# Tuning a minibinder against ribosome-recycling factor

Our target was ribosome-recycling factor from Legionella pneumophila, a protein that helps disassemble ribosomes after translation. The site was a helical surface rich in charged side chains.

Target sequence: MINEIKQDSEKRMKKTIEALHTDMSKIRTGRANASLLDHVMVDYYGSPTPLSQVANITTSDSRTILVTPWEKSMVAAIEKAILNSDLGLNPATAGTAIRVPMPPLTEERRKELIKVVRHEGEQGRVSIRNIRRDANNQLKELVKEKAISEDDERRAAEAIQKLTDRYISEVDAVLAEKEKDLMEI

Starting minibinder, 63 residues: MTKEEFLAYFASFAIELGDPAALEFAEEAYRRAEEAGDDLSDDEFEQRFEQEYLELERESLRQ

Backbone model:
């Protein structure tokens, strides 16, 4: 009973951290990443086709995406698709290679993104605290049912709090890493 | 947490971020949670405060 509450709480807290990592991955930094173009659709002989299916997408350095169309004739269509994607990217072509430099973040945009990162982090901490509150309520019900003693409840609540503190620290670590990435541009 | 503990937590946040709005959100969220009632348990108060804080923060991020 107590061990199941602790195991379930940690499982839910781990899922919260996983969701936070996913949310952080969606926040653009100034670092080049081929995944930024995942949603770009190109007109391939009249058919909307994912960019990855008509070009090789790599990074040439930390700030430049390199798009190499498999067909020379697709260069103009691919440039147009990237330009129209609303990603704020301005492709520059030399021959058959399309260079997509990452624009630097303005100070204003960086501050805005840091606020988004902090908001997502606070949502994560709230989720972890809700899991703690749920666990503590389950322990209170077990005492009310006389399935455990008040001393058992107190010790289990202390263990749940330690678990909570650990996962709060994990949220803080995820935020610090993302904020560091945002500052490196 | 006590009012002082909440405000101390978010004051350090505001300093680190360079955004005094975080402290303003914390003060307003605390006031709204106090208005919810004097008989809230510590957990209920904390949860209500968190709800109000996140709503204020979310609204500030909208265009």
């Amino acid at each position: 009973m107590i061990n199941e509450i602790k195991q379930d709480s940690e499982k839910r807290m781990k899922k919260t951290i996983e969701a936070l990592h996913t949310d952080m991955s969606k926040i653009r930094t100034g670092r080049a990443n081929a995944s930024l173009l995942d949603h770009v659709m190109v007109d391939y002989y009249g058919s909307p086709t994912p960019l990855s299916q008509v070009a090789n997408i790599t990074t040439s350095d930390s700030r430049t995406i390199l798009v190499t169309p498999w067909e020379k004739s697709m260069v103009a269509a691919i440039e147009k698709a990237i330009l129209n994607s609303d990603l704020g990217l301005n492709p520059a072509t030399a021959g058959t290679a399309i260079r997509v430099p990452m624009p630097p973040l303005t100070e204003e945009r960086r501050k805005e993104l840091i606020k988004v990162v902090r908001h997502e982090g606070e949502q994560g901490r709230v989720s972890i605290r809700n899991i703690r509150r749920d666990a503590n309520n389950q322990l209170k019900e077990l005492v009310k049912e006389k399935a455990i003693s008040e001393d058992d409840e107190r010790r289990a609540a202390e263990a749940i709090q330690k678990l909570t503190d650990r996962y709060i620290s994990e949220v803080d670590a995820v935020l610090a890493e993302k904020e560091k990435d945002l500052m490196e541009i | 947490m006590t009012k002082e503990e909440f405000l101390a937590y978010f004051a350090s946040f505001a300093i680190e971020l360079g955004d005094p709005a975080a402290l303003e959100f914390a003060e307003e969220a605390y006031r709204r949670a106090e208005e919810a009632g004097d008989d809230l348990s510590d957990d209920e108060f904390e949860q209500r405060f968190e709800q109000e804080y996140l709503e204020l923060e979310r609204e500030s991020l909208r265009q």

The site ran from target E112 to R133 and included residues between Q161 and E179. The binder faced it with helices 1 and 3. All structures and binding effects here were computed, so take them as predictions rather than measurements. Each mutant was made from, and compared with, the best design so far, which we'll call the baseline.

## 1. Y to R at position 9

Binder Y9, in helix 1, only grazed target R129. Introducing arginine severely compromised predicted affinity, and we kept the starting design. The mutant could not be placed confidently, perhaps because it brought a positive charge toward target R125 and R129.

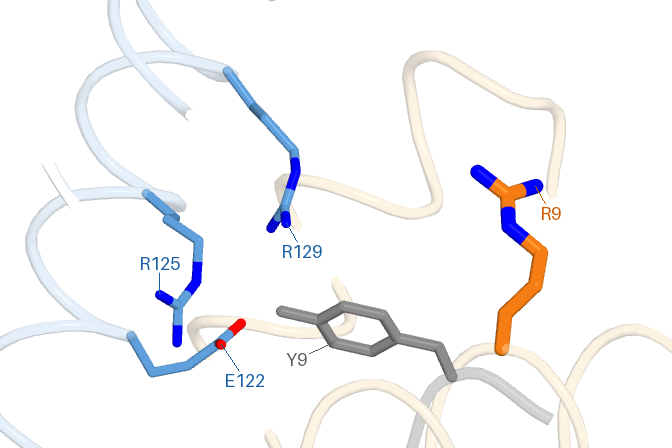
Y to R at position 9, laid onto the earlier pose, with the old side chain gray, the new one orange, and target E122, R125 and R129 blue. Throughout, dashed lines are the polar contacts of just the one model drawn; a bond that most other predictions lack is treated as absent in the text.

## 2. F to E at position 13, R to E at position 58

In the binder, F13 of helix 1 rested against target R125, while R58 of helix 3 brushed target H119 and Q123. This mutant was predicted to associate more readily, and it became the baseline. E13 lightly contacted target R125 and D172, and E58 grazed H119. Added negative charge probably suited this arginine-rich site, though this comparison could not divide the credit.

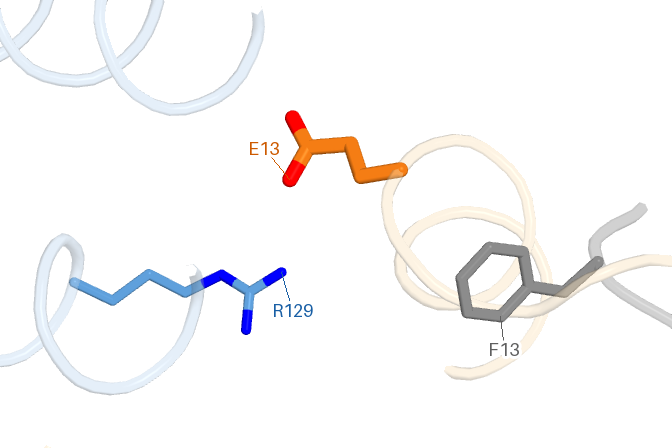
F to E at position 13 near target R129, with the old binder laid onto the new pose.

## 3. E to D at position 13, E to W at position 46

Let's talk about E13, which just reached target R125 and D172, and E46 of helix 3, which formed salt bridges with target R132 and R133. Changing both badly hurt predicted binding, so neither change was kept. No reliable arrangement emerged. Tryptophan's inability to form salt bridges was a plausible cause, but the shorter acid at 13 may have contributed.

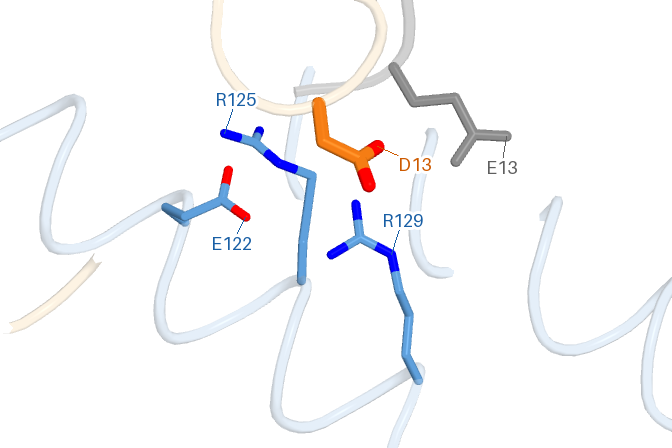
E to D at position 13, laid onto the earlier pose beside target E122, R125 and R129.

## 4. F to Y at position 10

Binder F10, in helix 1, lay against target E122, and the change added just a hydroxyl. What followed was enhanced predicted binding, so Y10 joined the baseline. The ring kept its packing, and the residue now hydrogen-bonded to target E122 and R129. A hydroxyl, able to both donate and accept, seemed well matched to that acid and base.

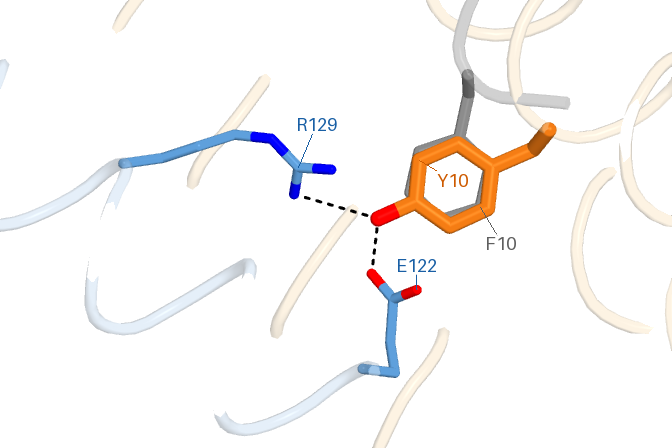
F to Y at position 10, with target E122 and R129.

## 5. L to K at position 17, D to P at position 43

Binder L17, in helix 1, leaned on target R118, and D43, in helix 3, on target R133. The mutant performed far worse than the baseline in the prediction and was set aside. Its placement was uncertain. Lysine may have been repelled by R118, or proline may have disturbed the helix; we couldn't separate the two.

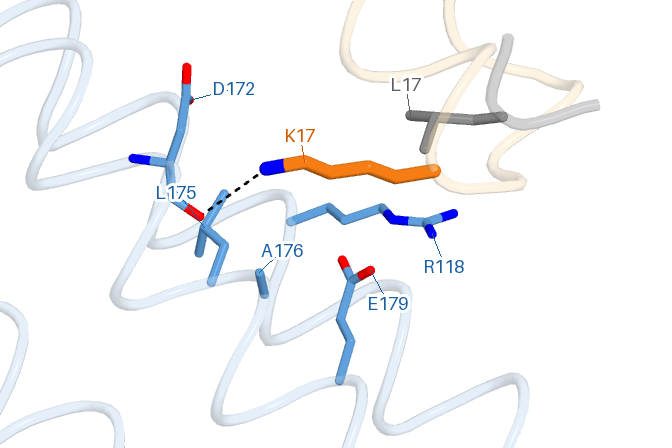
L to K at position 17, with target R118, D172, L175, A176 and E179.

## 6. L to R at position 17

Here L17, which packed against target R118, was changed alone. This was worth a look because predicted binding hardly moved, and the baseline kept leucine. R17 sat close to the like charges of target R118 and R125. The contacts didn't explain why that was tolerated.

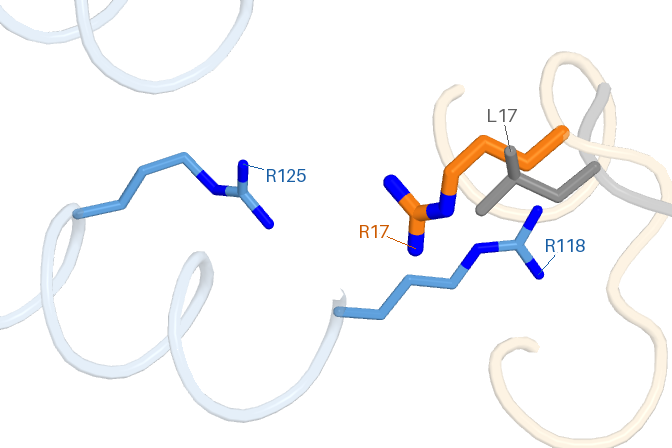
L to R at position 17, with target R118 and R125.

## 7. D to Y at position 19

D19, in a binder loop, formed a salt bridge with target R118. With tyrosine introduced, predicted affinity fell sharply, and D19 stayed. There was no trustworthy model of the complex, but a bulky, neutral ring was presumably a poor substitute for the charge pairing.

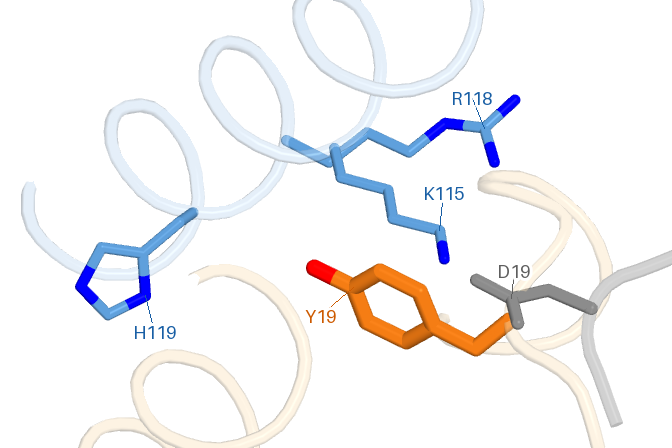
D to Y at position 19, laid onto the earlier pose beside target K115, R118 and H119.

## 8. E to R at position 58

Binder E58 grazed target H119, and this change restored the starting arginine. The mutant was predicted to associate less readily, so glutamate remained. R58 also grazed H119, leaving the contacts uninformative. Longer-range repulsion from the site's basic residues was a possibility, and the result suggested that E58 had contributed in mutant 2.

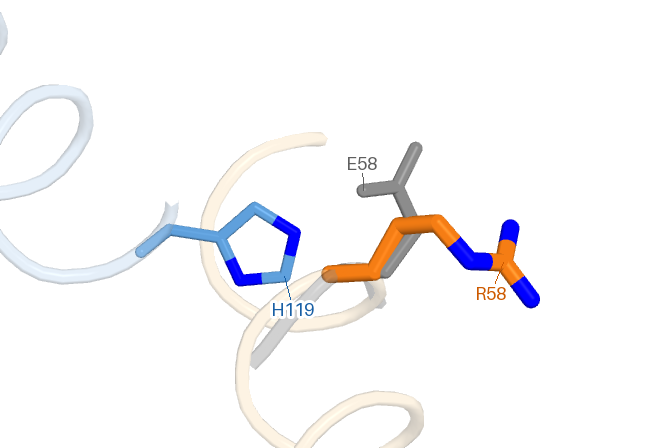
E to R at position 58, with target H119.

## 9. E to T at position 57, L to T at position 61

Let's turn to the end of helix 3. E57 packed against and hydrogen-bonded to target H119, while L61 covered target K115, V116 and H119. The changes greatly hurt predicted binding and were dropped.

T57 kept the hydrogen bond without the packing, and T61 lost K115. Elsewhere, binder E46 gained packing on target R133, but binder Y10 lost its hydrogen bond to R129, D19 its salt bridge to R118, and L54 its packing on H119. The short, branched threonines probably filled the space less well and may have weakened the helix, though neither could be blamed individually.

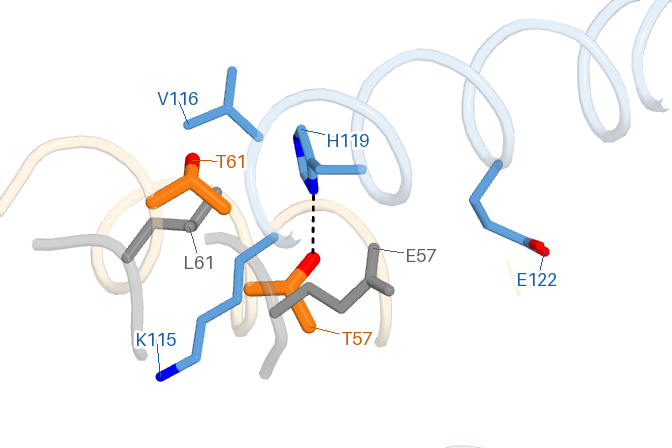
E to T at position 57 and L to T at position 61, with target K115, V116, H119 and E122.

## 10. E to D at position 58

Binder E58, in light contact with target H119, was shortened by one carbon. A large impairment of predicted binding followed, and the baseline stood. The mutant found no dependable placement, and such a faint original contact didn't explain the loss. Charge alone seemed insufficient; glutamate's reach or greater preference for helices may have mattered too.

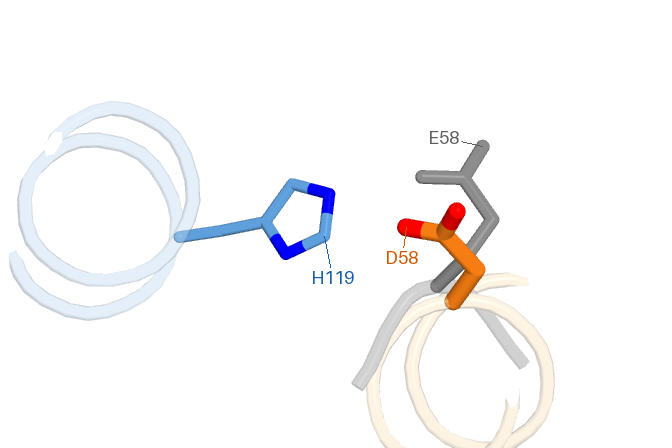
E to D at position 58, laid onto the earlier pose beside target H119.

## 11. F to A at position 6, E to R at position 58

Binder F6, in helix 1, skimmed target R129, as E58 did target H119. The mutant was predicted to perform worse than the baseline and wasn't kept. A6 had no lasting contact, and R58 brushed target H119 and Q123. Binder E13 gained a salt bridge to target R125 but approached the like-charged E122, while binder D19 lost its bridge to R118. Since R58 alone had been unfavorable, the alanine's effect remained unclear.

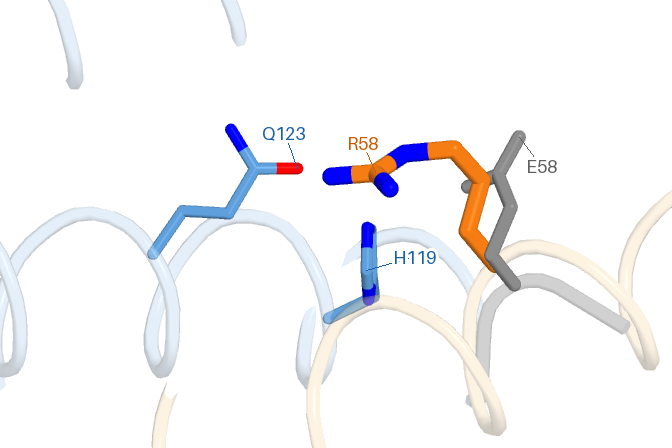
E to R at position 58, with target H119 and Q123.

## 12. E to Q at position 13

In this baseline, binder E13 had no persistent target contact. Its neutral counterpart deserved a look because it improved predicted binding, and Q13 was carried forward. It only brushed target E122 and R125. Removing a negative charge near target E122 and D172 may have eased repulsion while preserving a polar group.

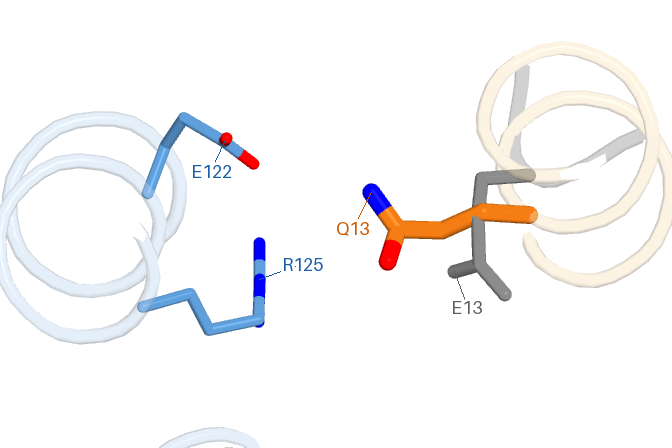
E to Q at position 13, with target E122 and R125.

## 13. D to F at position 43

Binder D43 rested against target R133. Introducing phenylalanine heavily compromised predicted affinity, so aspartate was retained. The binding geometry was unresolved. A small acid probably suited both the nearby arginine and the start of helix 3, which would also fit the result with proline in mutant 5.

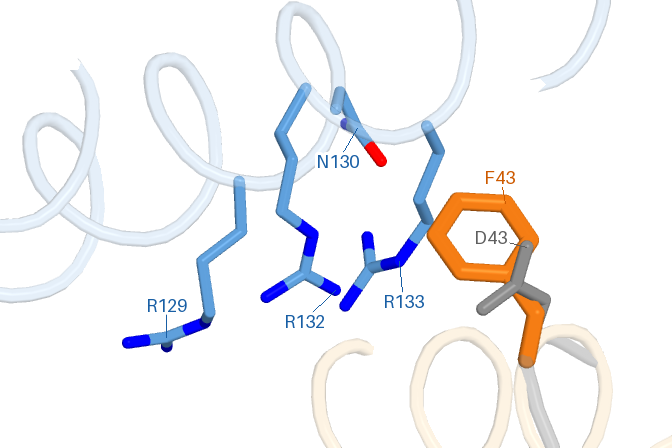
D to F at position 43, laid onto the earlier pose beside target R129, N130, R132 and R133.

## 14. E to W at position 50

Binder E50, midway along helix 3, packed against target V126 and formed salt bridges with R129 and R133. The mutant was predicted to associate far less readily and was discarded. It had no convincing position on the target. Tryptophan likely removed the charge pairing while crowding the middle of the interface.

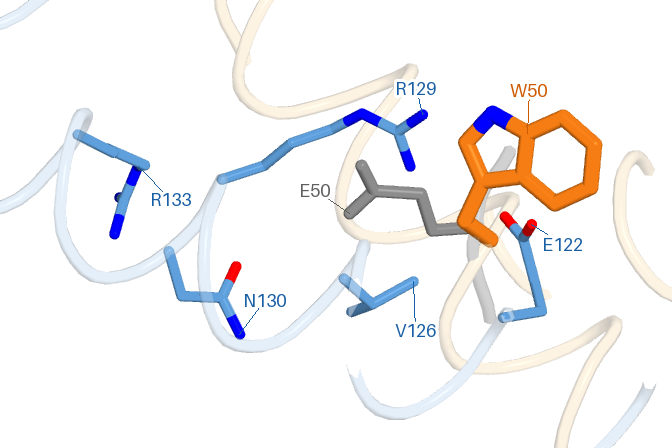
E to W at position 50, with target E122, V126, R129, N130 and R133.

## 15. L to E at position 61

Let's return to binder L61, which nestled against target K115, V116 and H119. Glutamate there hurt predicted binding badly, and leucine stayed. No complex was modeled with confidence. Despite the nearby lysine, this patch seemed to prefer a hydrophobic partner, consistent with mutant 9.

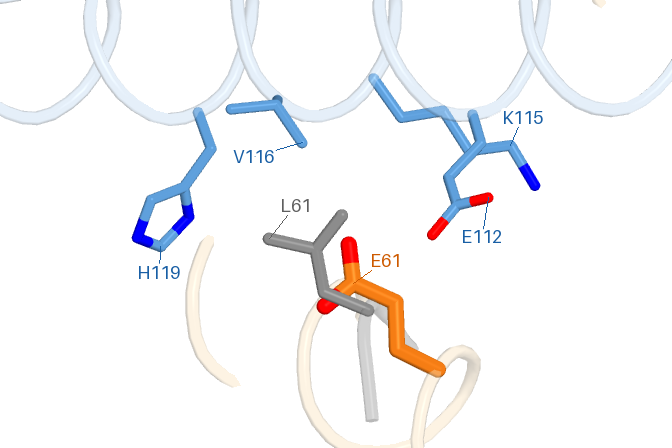
L to E at position 61, with target E112, K115, V116 and H119.

## 16. Y to F at position 9

By now binder Y9 lightly contacted target R125, R129 and I168, and this change removed its hydroxyl. What followed was a steep drop in predicted binding, so tyrosine remained.

F9 grazed target E122 and R125. Binder D19 switched its salt bridge from target R118 to K115, and binder E16 paired with R118. Binder Y10 lost its hydrogen bond to R129, and D43 its packing on R133. The hydroxyl may have helped align the whole binder, though its light contacts didn't show how.

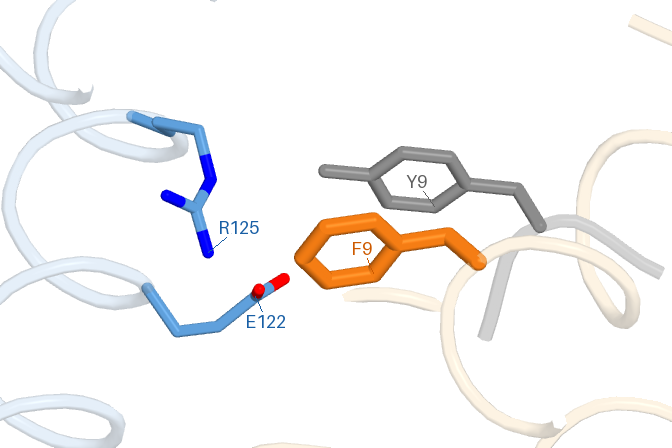
Y to F at position 9 near target E122 and R125, with the old binder laid onto the new pose.

## 17. A to E at position 21

Binder A21, in helix 2, made no sustained contact with the target. The glutamate mutant was predicted to perform better and became the baseline. E21 formed a salt bridge with target K115, while binder Y9 gained packing on target R125 and I168 and a hydrogen bond to D172. The added charge pair may have steadied the binder enough to seat helix 1 more closely.

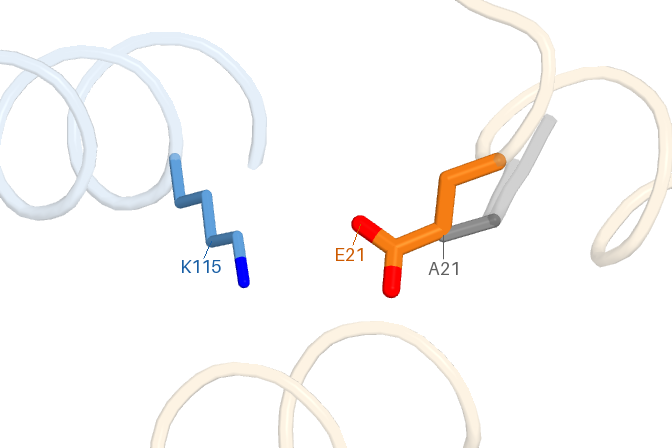
A to E at position 21, with target K115.

## 18. Y to E at position 9, E to M at position 57

Binder Y9 now hydrogen-bonded to target R125 and D172 and lay against R125 and I168. Binder E57 hydrogen-bonded to target H119 and rested on H119 and E122. This pair was instructive because it impaired predicted binding, leaving the baseline unchanged.

E9 formed a salt bridge with target R129, and M57 packed against target R118, H119 and E122. Hydrogen bonds appeared from the binder's L17 backbone to R118 and from E58 to H119. However, binder F6 and Y10 lost their packing on R129, and Q13 its hydrogen bond to D172. Losing the tyrosine probably outweighed the gains, as other changes at position 9 suggested, but methionine's share was unknown.

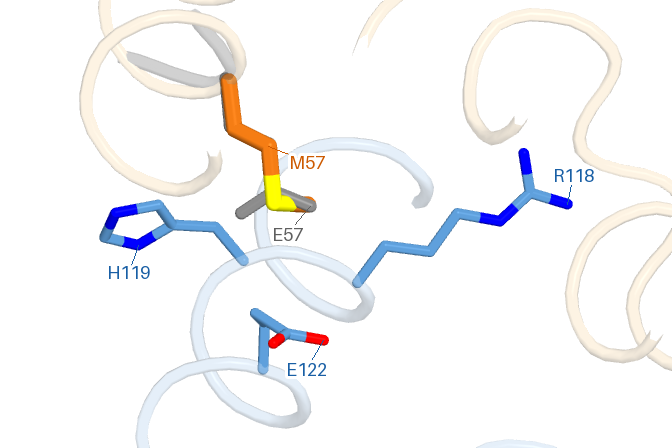
E to M at position 57, with target R118, H119 and E122.

## What the target wanted from a binder

Mutant 17 was the overall best, with a confidently modeled interface and far better predicted binding than the start. It carried F to Y at position 10, F to Q at position 13, A to E at position 21 and R to E at position 58.

Final sequence: MTKEEFLAYYASQAIELGDPEALEFAEEAYRRAEEAGDDLSDDEFEQRFEQEYLELEEESLRQ

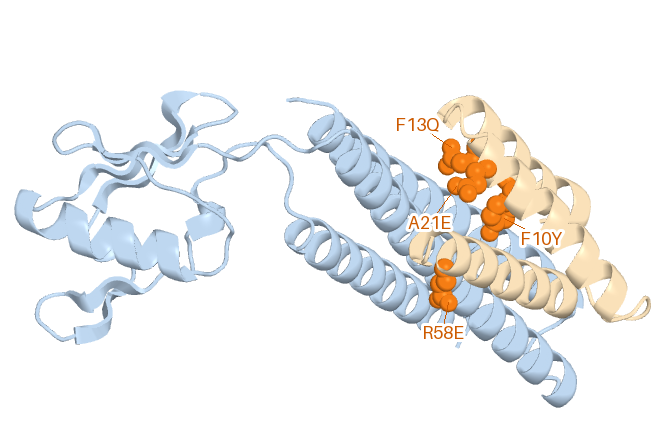
The whole final complex, with the target pale blue, the binder pale orange, and side chains that differ from the start as orange spheres.

So what should you take away? The predictions favored acids facing the target's basic residues: binder D19 and E21 opposite R118 and K115, and binder D43, E46 and E50 at the cluster of R129, R132 and R133. Farther along helix 3, binder Y53, L54 and E57 covered the surface around target H119 and E122, and hydrophobic L61 suited the V116 patch. At position 58, glutamate was preferred to both arginine and aspartate.

In helix 1, the predictions favored tyrosines at 9 and 10, which combined packing with hydrogen bonds, and neutral, polar glutamine at 13, near target D172. Position 17 accepted leucine or arginine. The predictions argued against bulky aromatics in place of the interface acids, against shortening 57 and 61 together, and against adding negative charge indiscriminately: an acid appeared most useful where it could reach a basic partner without displacing good packing.